# Nanobody mutations against an Actinomycetes RelE/StbE toxin

The target is an addiction module RelE/StbE family toxin from Actinomycetes.

Target sequence: MTYRVEFSPSASRQFRKLDGSARRRIQGAIELLQGEPRPSGAKKLVGGDGEWRVRTGDYRIIYEIHDDVLLVLVLAVGHRREIYQRL

Starting nanobody, numbered sequentially along the chain: QVQLVESGGGSVQAGGSLRLSCAASGQTDSIRRLGWFRQAPGKEREGVAALRRYGGKTYYADSVKGRFTVSLDNAKNTVYLQMNSLKPEDTALYYCAARGVLRTGPTPFDGYAYWGQGTQVTVSA

Predicted structure:
Amino acid sequence: MTYRVEFSPSASRQFRKLDGSARRRIQGAIELLQGEPRPSGAKKLVGGDGEWRVRTGDYRIIYEIHDDVLLVLVLAVGHRREIYQRL
Amino acid sequence: QVQLVESGGGSVQAGGSLRLSCAASGQTDSIRRLGWFRQAPGKEREGVAALRRYGGKTYYADSVKGRFTVSLDNAKNTVYLQMNSLKPEDTALYYCAARGVLRTGPTPFDGYAYWGQGTQVTVSA
């Protein structure tokens, strides 16, 4: 079962600001989510509004899952030290 | 960035009704929860009503349950507060607020980062 991935406008802007190595690392992690949107390392955000988080190195990917339409919507991406400042 | 503009405030006698509106604009894709807050002179701002943008879950302060209803039109990015059976103690400046991704807190009224300018509601005896 394969989920398609979309980026919110905010997540797209965040992604474009990352350097090339960061973008490649994040894209690799996103490709894994297409096959399994709830991997063992994923966490549902406590106190959030249904968001999930995965990490890859020092980077975080925040997303929501729409099982009914097989969609992973990426809401935010960034370095662990910086991602919380943007919100 | 997100901008919030409230409207619909005014003066009403006790027992009356008002409907507040709040239009969101800008980077609205970042909004995960919208809420209404109020502040009377000399008091701390308090949460009134809130809802998740998706899924329809709502939250209310005990003082307004059964009298106030929060709703959302996602297509218009507009949140509403229907206020019925108004009391003089509901008199306050009412603010619309929005909460984004990765915001948390112990109550449904924590973590709001975007705020409107407020609309005055005055309820006379």
């Amino acid at each position: 079962m394969t989920y398609r991935v979309e980026f919110s406008p905010s997540a797209s802007r965040q992604f474009r600001k990352l350097d090339g190595s960061a973008r490649r690392r994040i894209q690799g992690a996103i490709e894994l989510l297409q096959g399994e949107p709830r991997p063992s390392g994923a966490k549902k955000l406590v106190g959030g509004d249904g968001e999930w988080r995965v990490r890859t190195g020092d980077y975080r990917i925040i997303y929501e899952i729409h099982d009914d339409v097989l969609l992973v919507l990426v809401l935010a991406v960034g370095h662990r030290r910086e991602i919380y400042q943007r919100l | 960035q997100v901008q919030l503009v409230e409207s619909g405030g005014g003066s009403v006698q006790a027992g009356g009704s008002l409907r507040l509106s709040c239009a969101a604009s800008g980077q609205t894709d970042s909004i995960r929860r919208l809420g209404w807050f109020r502040q009377a002179p000399g008091k701390e701002r308090e949460g009134v009503a809130a809802l998740r943008r998706y899924g329809g879950k709502t939250y209310y302060a005990d003082s307004v349950k059964g009298r106030f209803t929060v709703s959302l039109d996602n297509a218009k990015n507009t949140v509403y507060l229907q206020m019925n059976s108004l009391k003089p103690e509901d008199t306050a400046l009412y603010y619309c607020a929005a909460r984004g991704v990765l915001r948390t807190g112990p109550t449904p009224f924590d973590g709001y980062a975007y705020w409107g300018q407020g609309t005055q509601v005055t309820v006379s005896a």

Every structure and binding outcome described here comes from computational prediction, not measurement.

## Arg32 to His

Mutating CDR1 Arg32 to His gives a candidate that underperforms the starting design in silico. The arginine forms salt bridges with target Glu51 and Glu64 and hydrogen bonds to the Asp49 backbone. Histidine, shorter and mostly uncharged, probably serves this acidic patch poorly, and the model cannot place the candidate reliably. Arg32 stays.

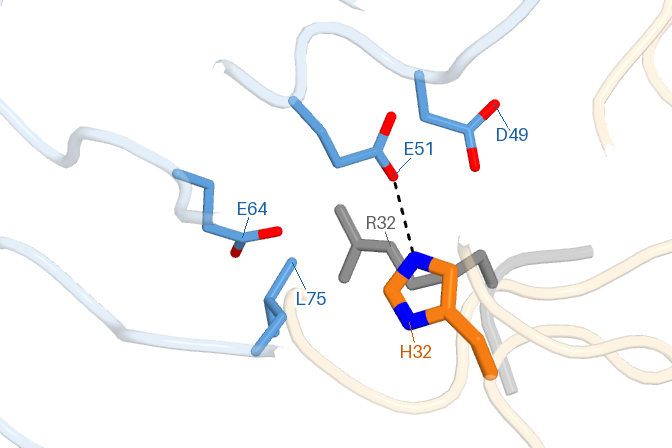
Arg32 to His beside target Asp49, Glu51, Glu64 and Leu75, with the old side chain gray, the new one orange and target residues blue. Each close-up shows one of several predicted models, with close polar atoms joined by dashes; the description keeps to bonds found in a majority of the models.

## Leu102 to Gly

With Leu102 mutated to Gly in CDR3, the nanobody is predicted to bind far better. Leucine lies against target Leu45, Ile62, Ile83, Tyr84 and Leu87. Glycine gives up that hydrophobic packing and hydrogen bonds through its backbone to target Glu51, while binder Arg32 loses its bonds to Glu51 and the Asp49 backbone. Glycine's small size and flexibility may let the loop settle more favorably. This candidate becomes the parent, the design on which further mutations are made.

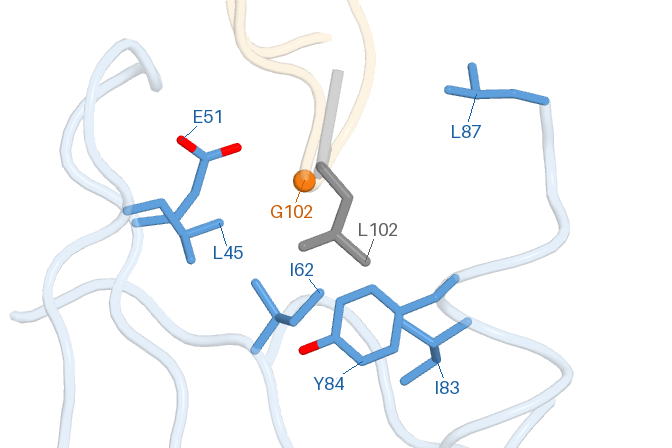
Leu102 to Gly, with target Leu45, Glu51, Ile62, Ile83, Tyr84 and Leu87.

## Thr104 to Pro

Thr104 to Pro, also in CDR3, makes binding much less likely by the model. Threonine rests on target Gly47, and proline touches both Gly47 and Leu45, so lost contact does not explain the result. Proline restricts the backbone and lacks an amide hydrogen, which may suit this loop badly. The parent is retained.

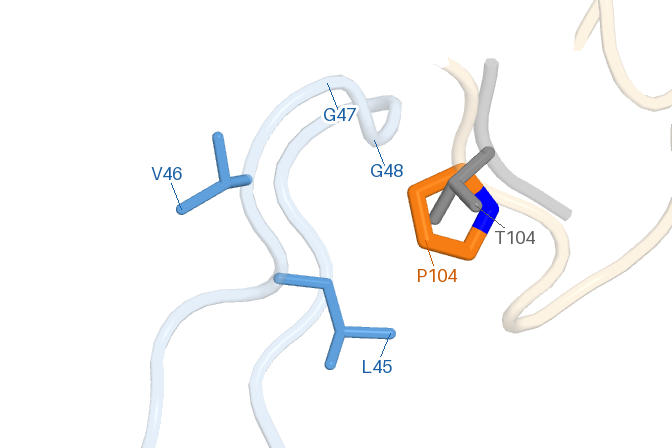
Thr104 to Pro, with target Leu45, Val46, Gly47 and Gly48.

## Ser30 to Lys and Thr104 to Asn

Combining Ser30 to Lys in CDR1 with Thr104 to Asn in CDR3 leaves predicted binding about the same. Serine only grazes target Ser10, whereas lysine packs against it and hydrogen bonds to the Arg86 backbone. Asparagine keeps the contact with target Gly47 and bonds to the Val46 backbone. The added polar contacts bring no net gain, and neither mutation is kept.

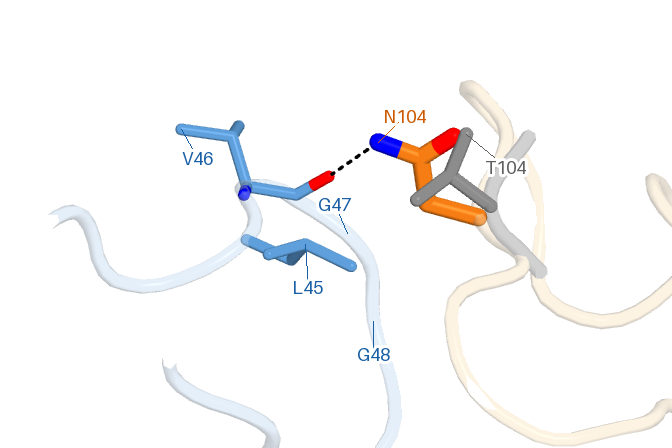
Thr104 to Asn, with target Leu45, Val46, Gly47 and Gly48.

## Arg32 to Pro

The candidate carrying Arg32 to Pro underperforms the parent by a wide margin in silico. In this parent, the arginine lies against target Asp49 and Leu75 and pairs with Glu64. Proline has neither the reach nor the charge for that role and may also distort CDR1. No dependable binding pose emerges, and the mutation is dropped.

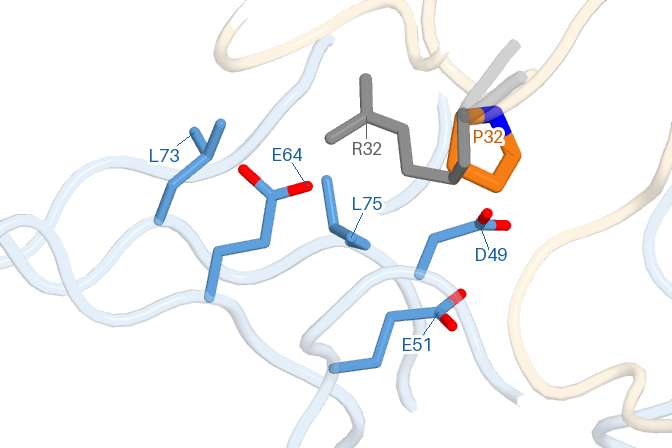
Arg32 to Pro, with target Asp49, Glu51, Glu64, Leu73 and Leu75.

## Arg52 to Gly and Val101 to Ile

Arg52 to Gly in CDR2, together with Val101 to Ile in CDR3, performs on a par with the parent in silico. Glycine forfeits the arginine's salt bridge to target Asp49 and its bond to the Gly48 backbone. Isoleucine keeps valine's contacts with target Ile62 and Leu75 and extends to Leu87. Elsewhere, binder Arg32 regains its bonds to Glu51 and the Asp49 backbone, and binder Asp29 loses its bond to target Ser8. Gains and losses may cancel, but the two mutations cannot be judged separately. The parent stands.

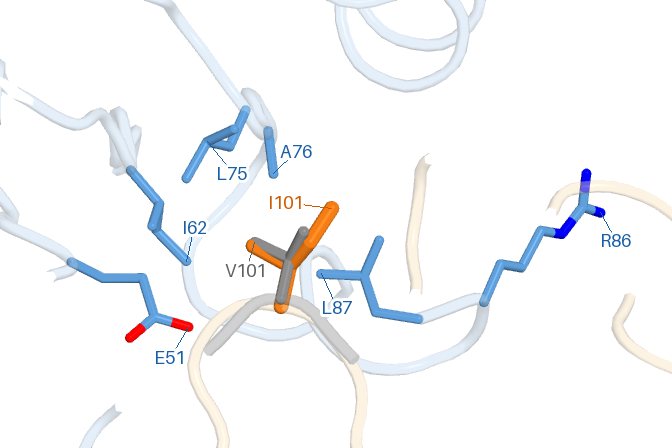
Val101 to Ile, with target Glu51, Ile62, Leu75, Ala76, Arg86 and Leu87.

## Arg32 to Tyr

When CDR1 Arg32 is mutated to Tyr, the model predicts much worse binding. Tyrosine is large, but its rigid, neutral ring cannot replace the salt bridge to target Glu64, and the candidate's position on the target is uncertain. As with histidine and proline, the loss of a long, positive side chain is a plausible cause. Arginine is retained.

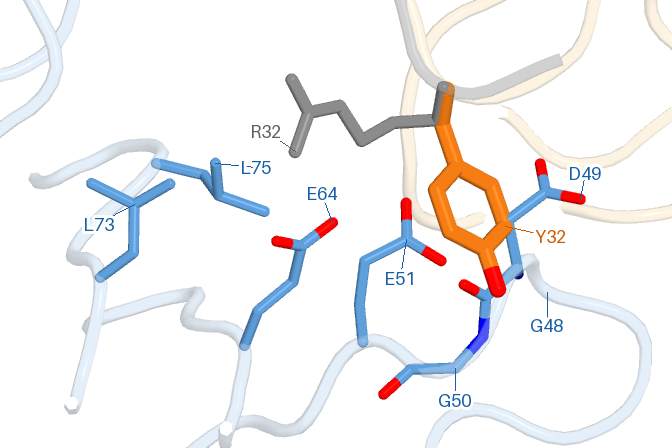
Arg32 to Tyr, laid onto the parent's pose, with target Gly48, Asp49, Gly50, Glu51, Glu64, Leu73 and Leu75.

## Gly55 to Val

The Gly55 to Val mutation in CDR2 outperforms the parent in silico. Neither residue makes a consistent contact with the target, so the effect appears indirect. Binder Arg32 leaves target Leu75 and recovers its bonds to Glu51 and the Asp49 backbone, while binder Arg52 shifts its backbone partner from Gly48 to Asp49. Valine may restrain CDR2 in a way that helps position these arginines. The candidate is the new parent.

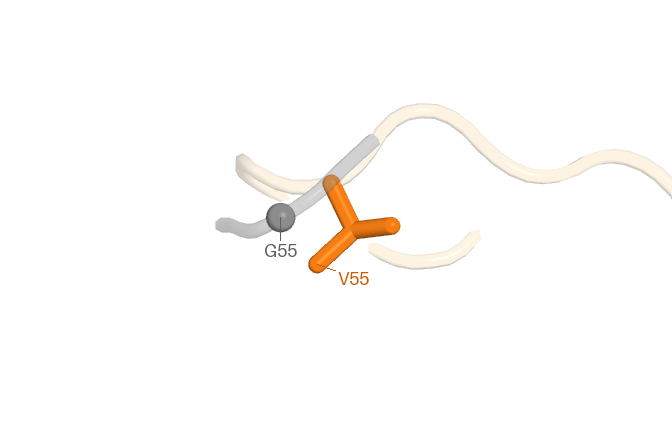
Gly55 to Val, with no target residue close enough to be drawn.

## Ser30 to Thr and Tyr54 to Arg

A candidate with Ser30 to Thr in CDR1 and Tyr54 to Arg in CDR2 is more likely to bind, by the model. Position 30 remains marginal, with threonine brushing target Ser10 and Leu87. Tyr54 has no lasting target contact, but arginine forms a salt bridge with Glu64 and a hydrogen bond to His66 on a target strand. Binder Arg32 also packs against Glu51, and binder Gln27 leaves target Arg13. The new charge pairing is an attractive explanation, although neither mutation is tested alone. Both are carried forward.

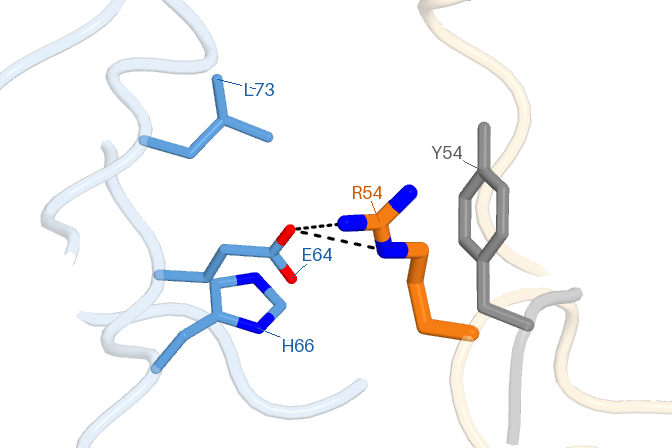
Tyr54 to Arg, with target Glu64, His66 and Leu73.

## Gly100 to Asn

Predicted binding is essentially unchanged by Gly100 to Asn in CDR3. Glycine makes only glancing contact with target Glu51 and Leu87, and asparagine only with Glu51. The position seems to have room for a small, neutral side chain, but the amide finds no hydrogen-bonding partner on the target. The parent keeps glycine.

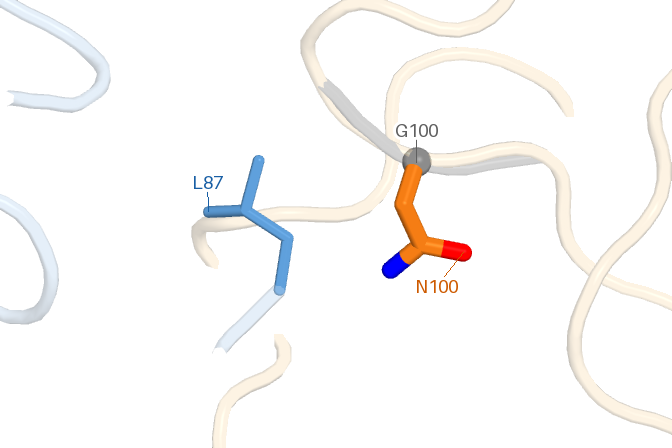
Gly100 to Asn, with target Leu87.

## Asp29 to Trp and Arg99 to Gln

Mutating Asp29 to Trp in CDR1 and Arg99 to Gln in CDR3 yields a candidate predicted to bind far worse. Asp29 hydrogen bonds to target Ser8 and Ser10, packs against Pro9 and pairs with Arg13 at the start of a helix. Arg99 pairs with target Asp49 and bonds to the Gly47 backbone. Both charges are removed, bulk is added at a polar site, and the model finds no convincing pose. Either mutation could be responsible, and both are discarded.

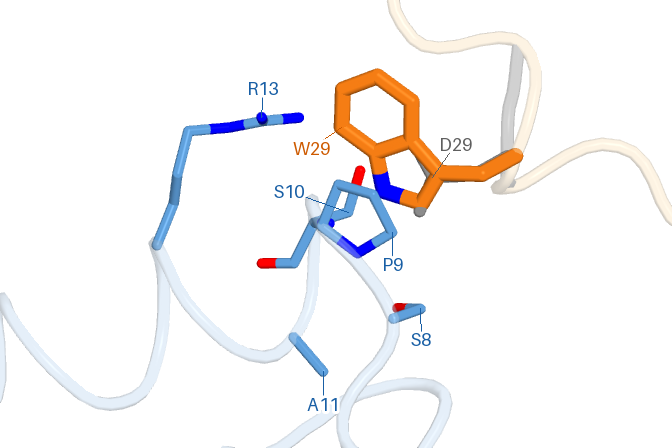
Asp29 to Trp, laid onto the parent's pose, with target Ser8, Pro9, Ser10, Ala11 and Arg13.

## Tyr114 to Lys

Tyr114 to Lys, near the end of CDR3, leaves the nanobody about as likely to bind, by the model. Tyrosine hydrogen bonds to the backbone of target Arg86, whereas lysine holds no regular contact. Binder Gln27 returns to target Arg13. The tyrosine's bond thus appears minor or easily offset. The parent is unchanged.

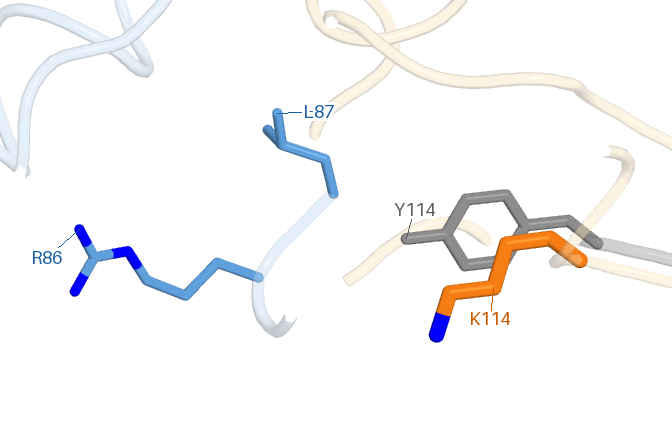
Tyr114 to Lys, with target Arg86 and Leu87.

## Gly102 to Leu

Gly102 to Leu restores the original CDR3 residue and greatly underperforms in silico. Leucine again packs against target Ile62, Ile83, Tyr84 and Leu87, and the backbone hydrogen bond to Glu51 disappears. Glycine is therefore preferred in both backgrounds, suggesting that the backbone arrangement here matters more than added hydrophobic contact. Gly102 remains.

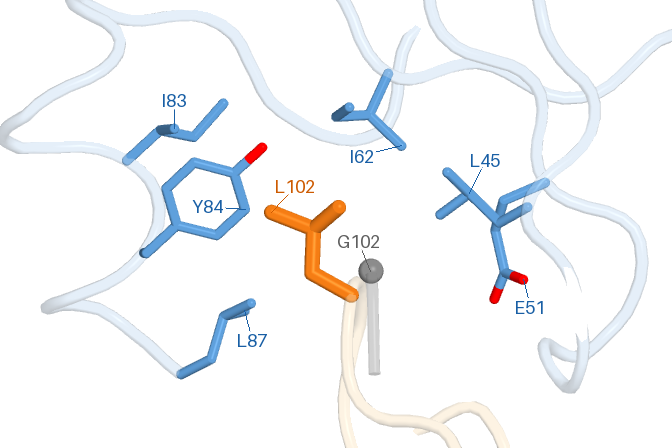
Gly102 to Leu, with target Leu45, Glu51, Ile62, Ile83, Tyr84 and Leu87.

## Asp29 to Glu and Gly100 to Asp

By the model, Asp29 to Glu in CDR1 with Gly100 to Asp in CDR3 makes binding far less likely. The longer glutamate keeps the contacts with target Pro9, Arg13 and the Ser10 backbone but loses the bonds to the serine side chains. Asp100 gains a salt bridge with target Arg86. However, binder Arg32 loses its bonds to Glu51 and the Asp49 backbone, and binder Val101 leaves target Ile62. A poorer fit at 29, or a negative charge near Glu51, could account for the decline. Neither mutation is adopted.

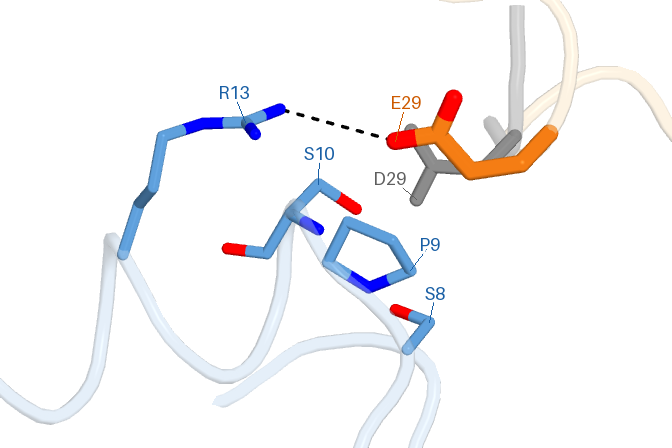
Asp29 to Glu, with target Ser8, Pro9, Ser10 and Arg13.

## Arg32 to Gln

Arg32 to Gln in CDR1 is predicted to bind worse than the parent. Glutamine still lies against target Asp49, but neutral hydrogen bonds replace the salt bridges to Glu51 and Glu64, and the bond to the Asp49 backbone is lost. Reaching the same partners appears insufficient without the positive charge. The parent keeps Arg32.

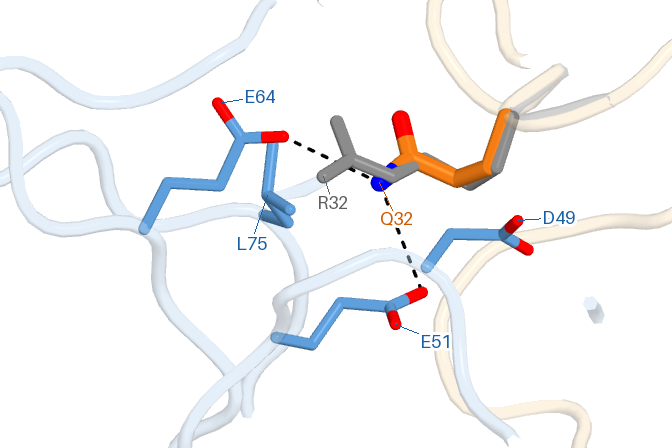
Arg32 to Gln, with target Asp49, Glu51, Glu64 and Leu75.

## Arg33 to Lys

Replacing CDR1 Arg33 with Lys produces a large drop in predicted binding. Arginine packs against target Asp49 and forms a salt bridge with it, whereas lysine merely skims Gly47. Binder Arg52 and Arg99 also lose their salt bridges to Asp49, although binder Arg32 gains one. Because the charge is conserved, arginine's flat guanidinium group may be what organizes this cluster. The mutation is not kept.

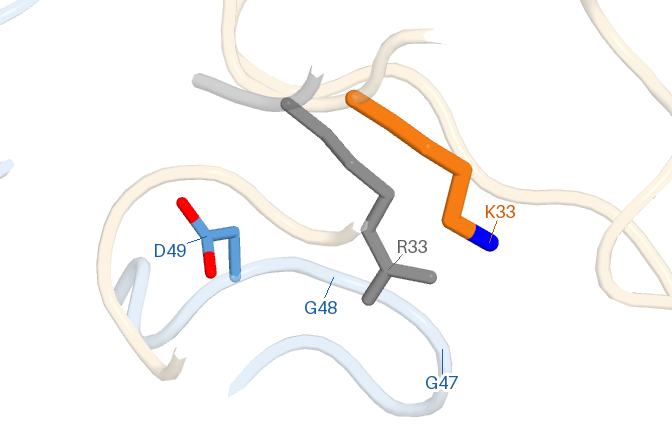
Arg33 to Lys, with target Gly47, Gly48 and Asp49.

## Val101 to Tyr

The CDR3 mutation Val101 to Tyr markedly underperforms the parent in silico. Valine fits against target Ile62, Leu75 and Leu87, while tyrosine loses Ile62. Binder Gly105 also loses its backbone bond to target Gly47, and binder Arg32 no longer packs against Glu51. The ring is probably too bulky for a site that accommodates valine or isoleucine, and may displace the loop. Val101 stays.

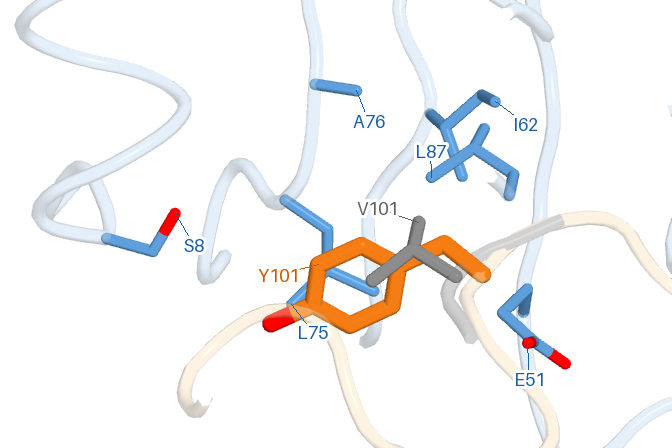
Val101 to Tyr, with target Ser8, Glu51, Ile62, Leu75, Ala76 and Leu87.

## Final design

The best design carries Ser30 to Thr, Tyr54 to Arg, Gly55 to Val and Leu102 to Gly. It is predicted to bind far better than the starting nanobody, and its interface is modelled with confidence.

Final sequence: QVQLVESGGGSVQAGGSLRLSCAASGQTDTIRRLGWFRQAPGKEREGVAALRRRVGKTYYADSVKGRFTVSLDNAKNTVYLQMNSLKPEDTALYYCAARGVGRTGPTPFDGYAYWGQGTQVTVSA

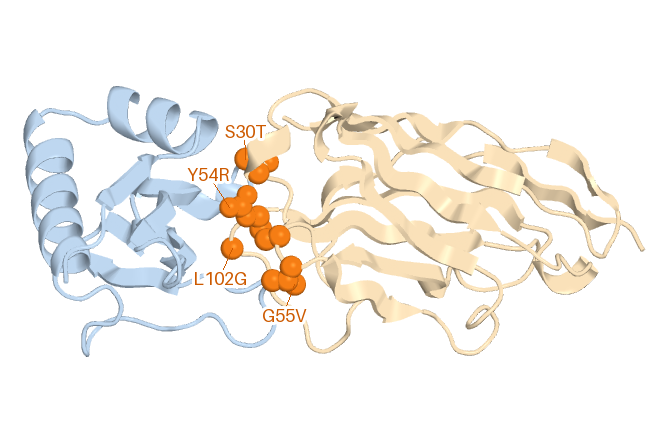
The final complex, with the target pale blue, the nanobody pale orange and side chains that differ from the start shown as orange spheres.

## What the target wants from a binder

The predictions favor arginines facing the target's acidic patch. Binder Arg32 pairs with Glu51 and Glu64, and binder Arg33, Arg52 and Arg99 surround Asp49. The evidence is clearest at 32, where every replacement tried lowers predicted binding, and at 33, where even lysine does. Arg54 extends the network to target Glu64 and His66, though its benefit is seen only alongside Thr30. Binder Asp29 suits target Ser8, Ser10 and Arg13, but is likewise mutated only in combination.

In CDR3, the model favors a compact aliphatic residue at 101 against target Ile62, Leu75 and Leu87, and glycine at 102, whose backbone bonds to Glu51. Valine at 55 in CDR2 appears to help indirectly. Positions 30 and 114 seem tolerant, as does 100 toward asparagine.

The predictions argue against losing Arg32 or Arg33, and against tyrosine at 101, leucine at 102 and proline at 104. Extra contacts alone do not ensure better predicted binding to this target.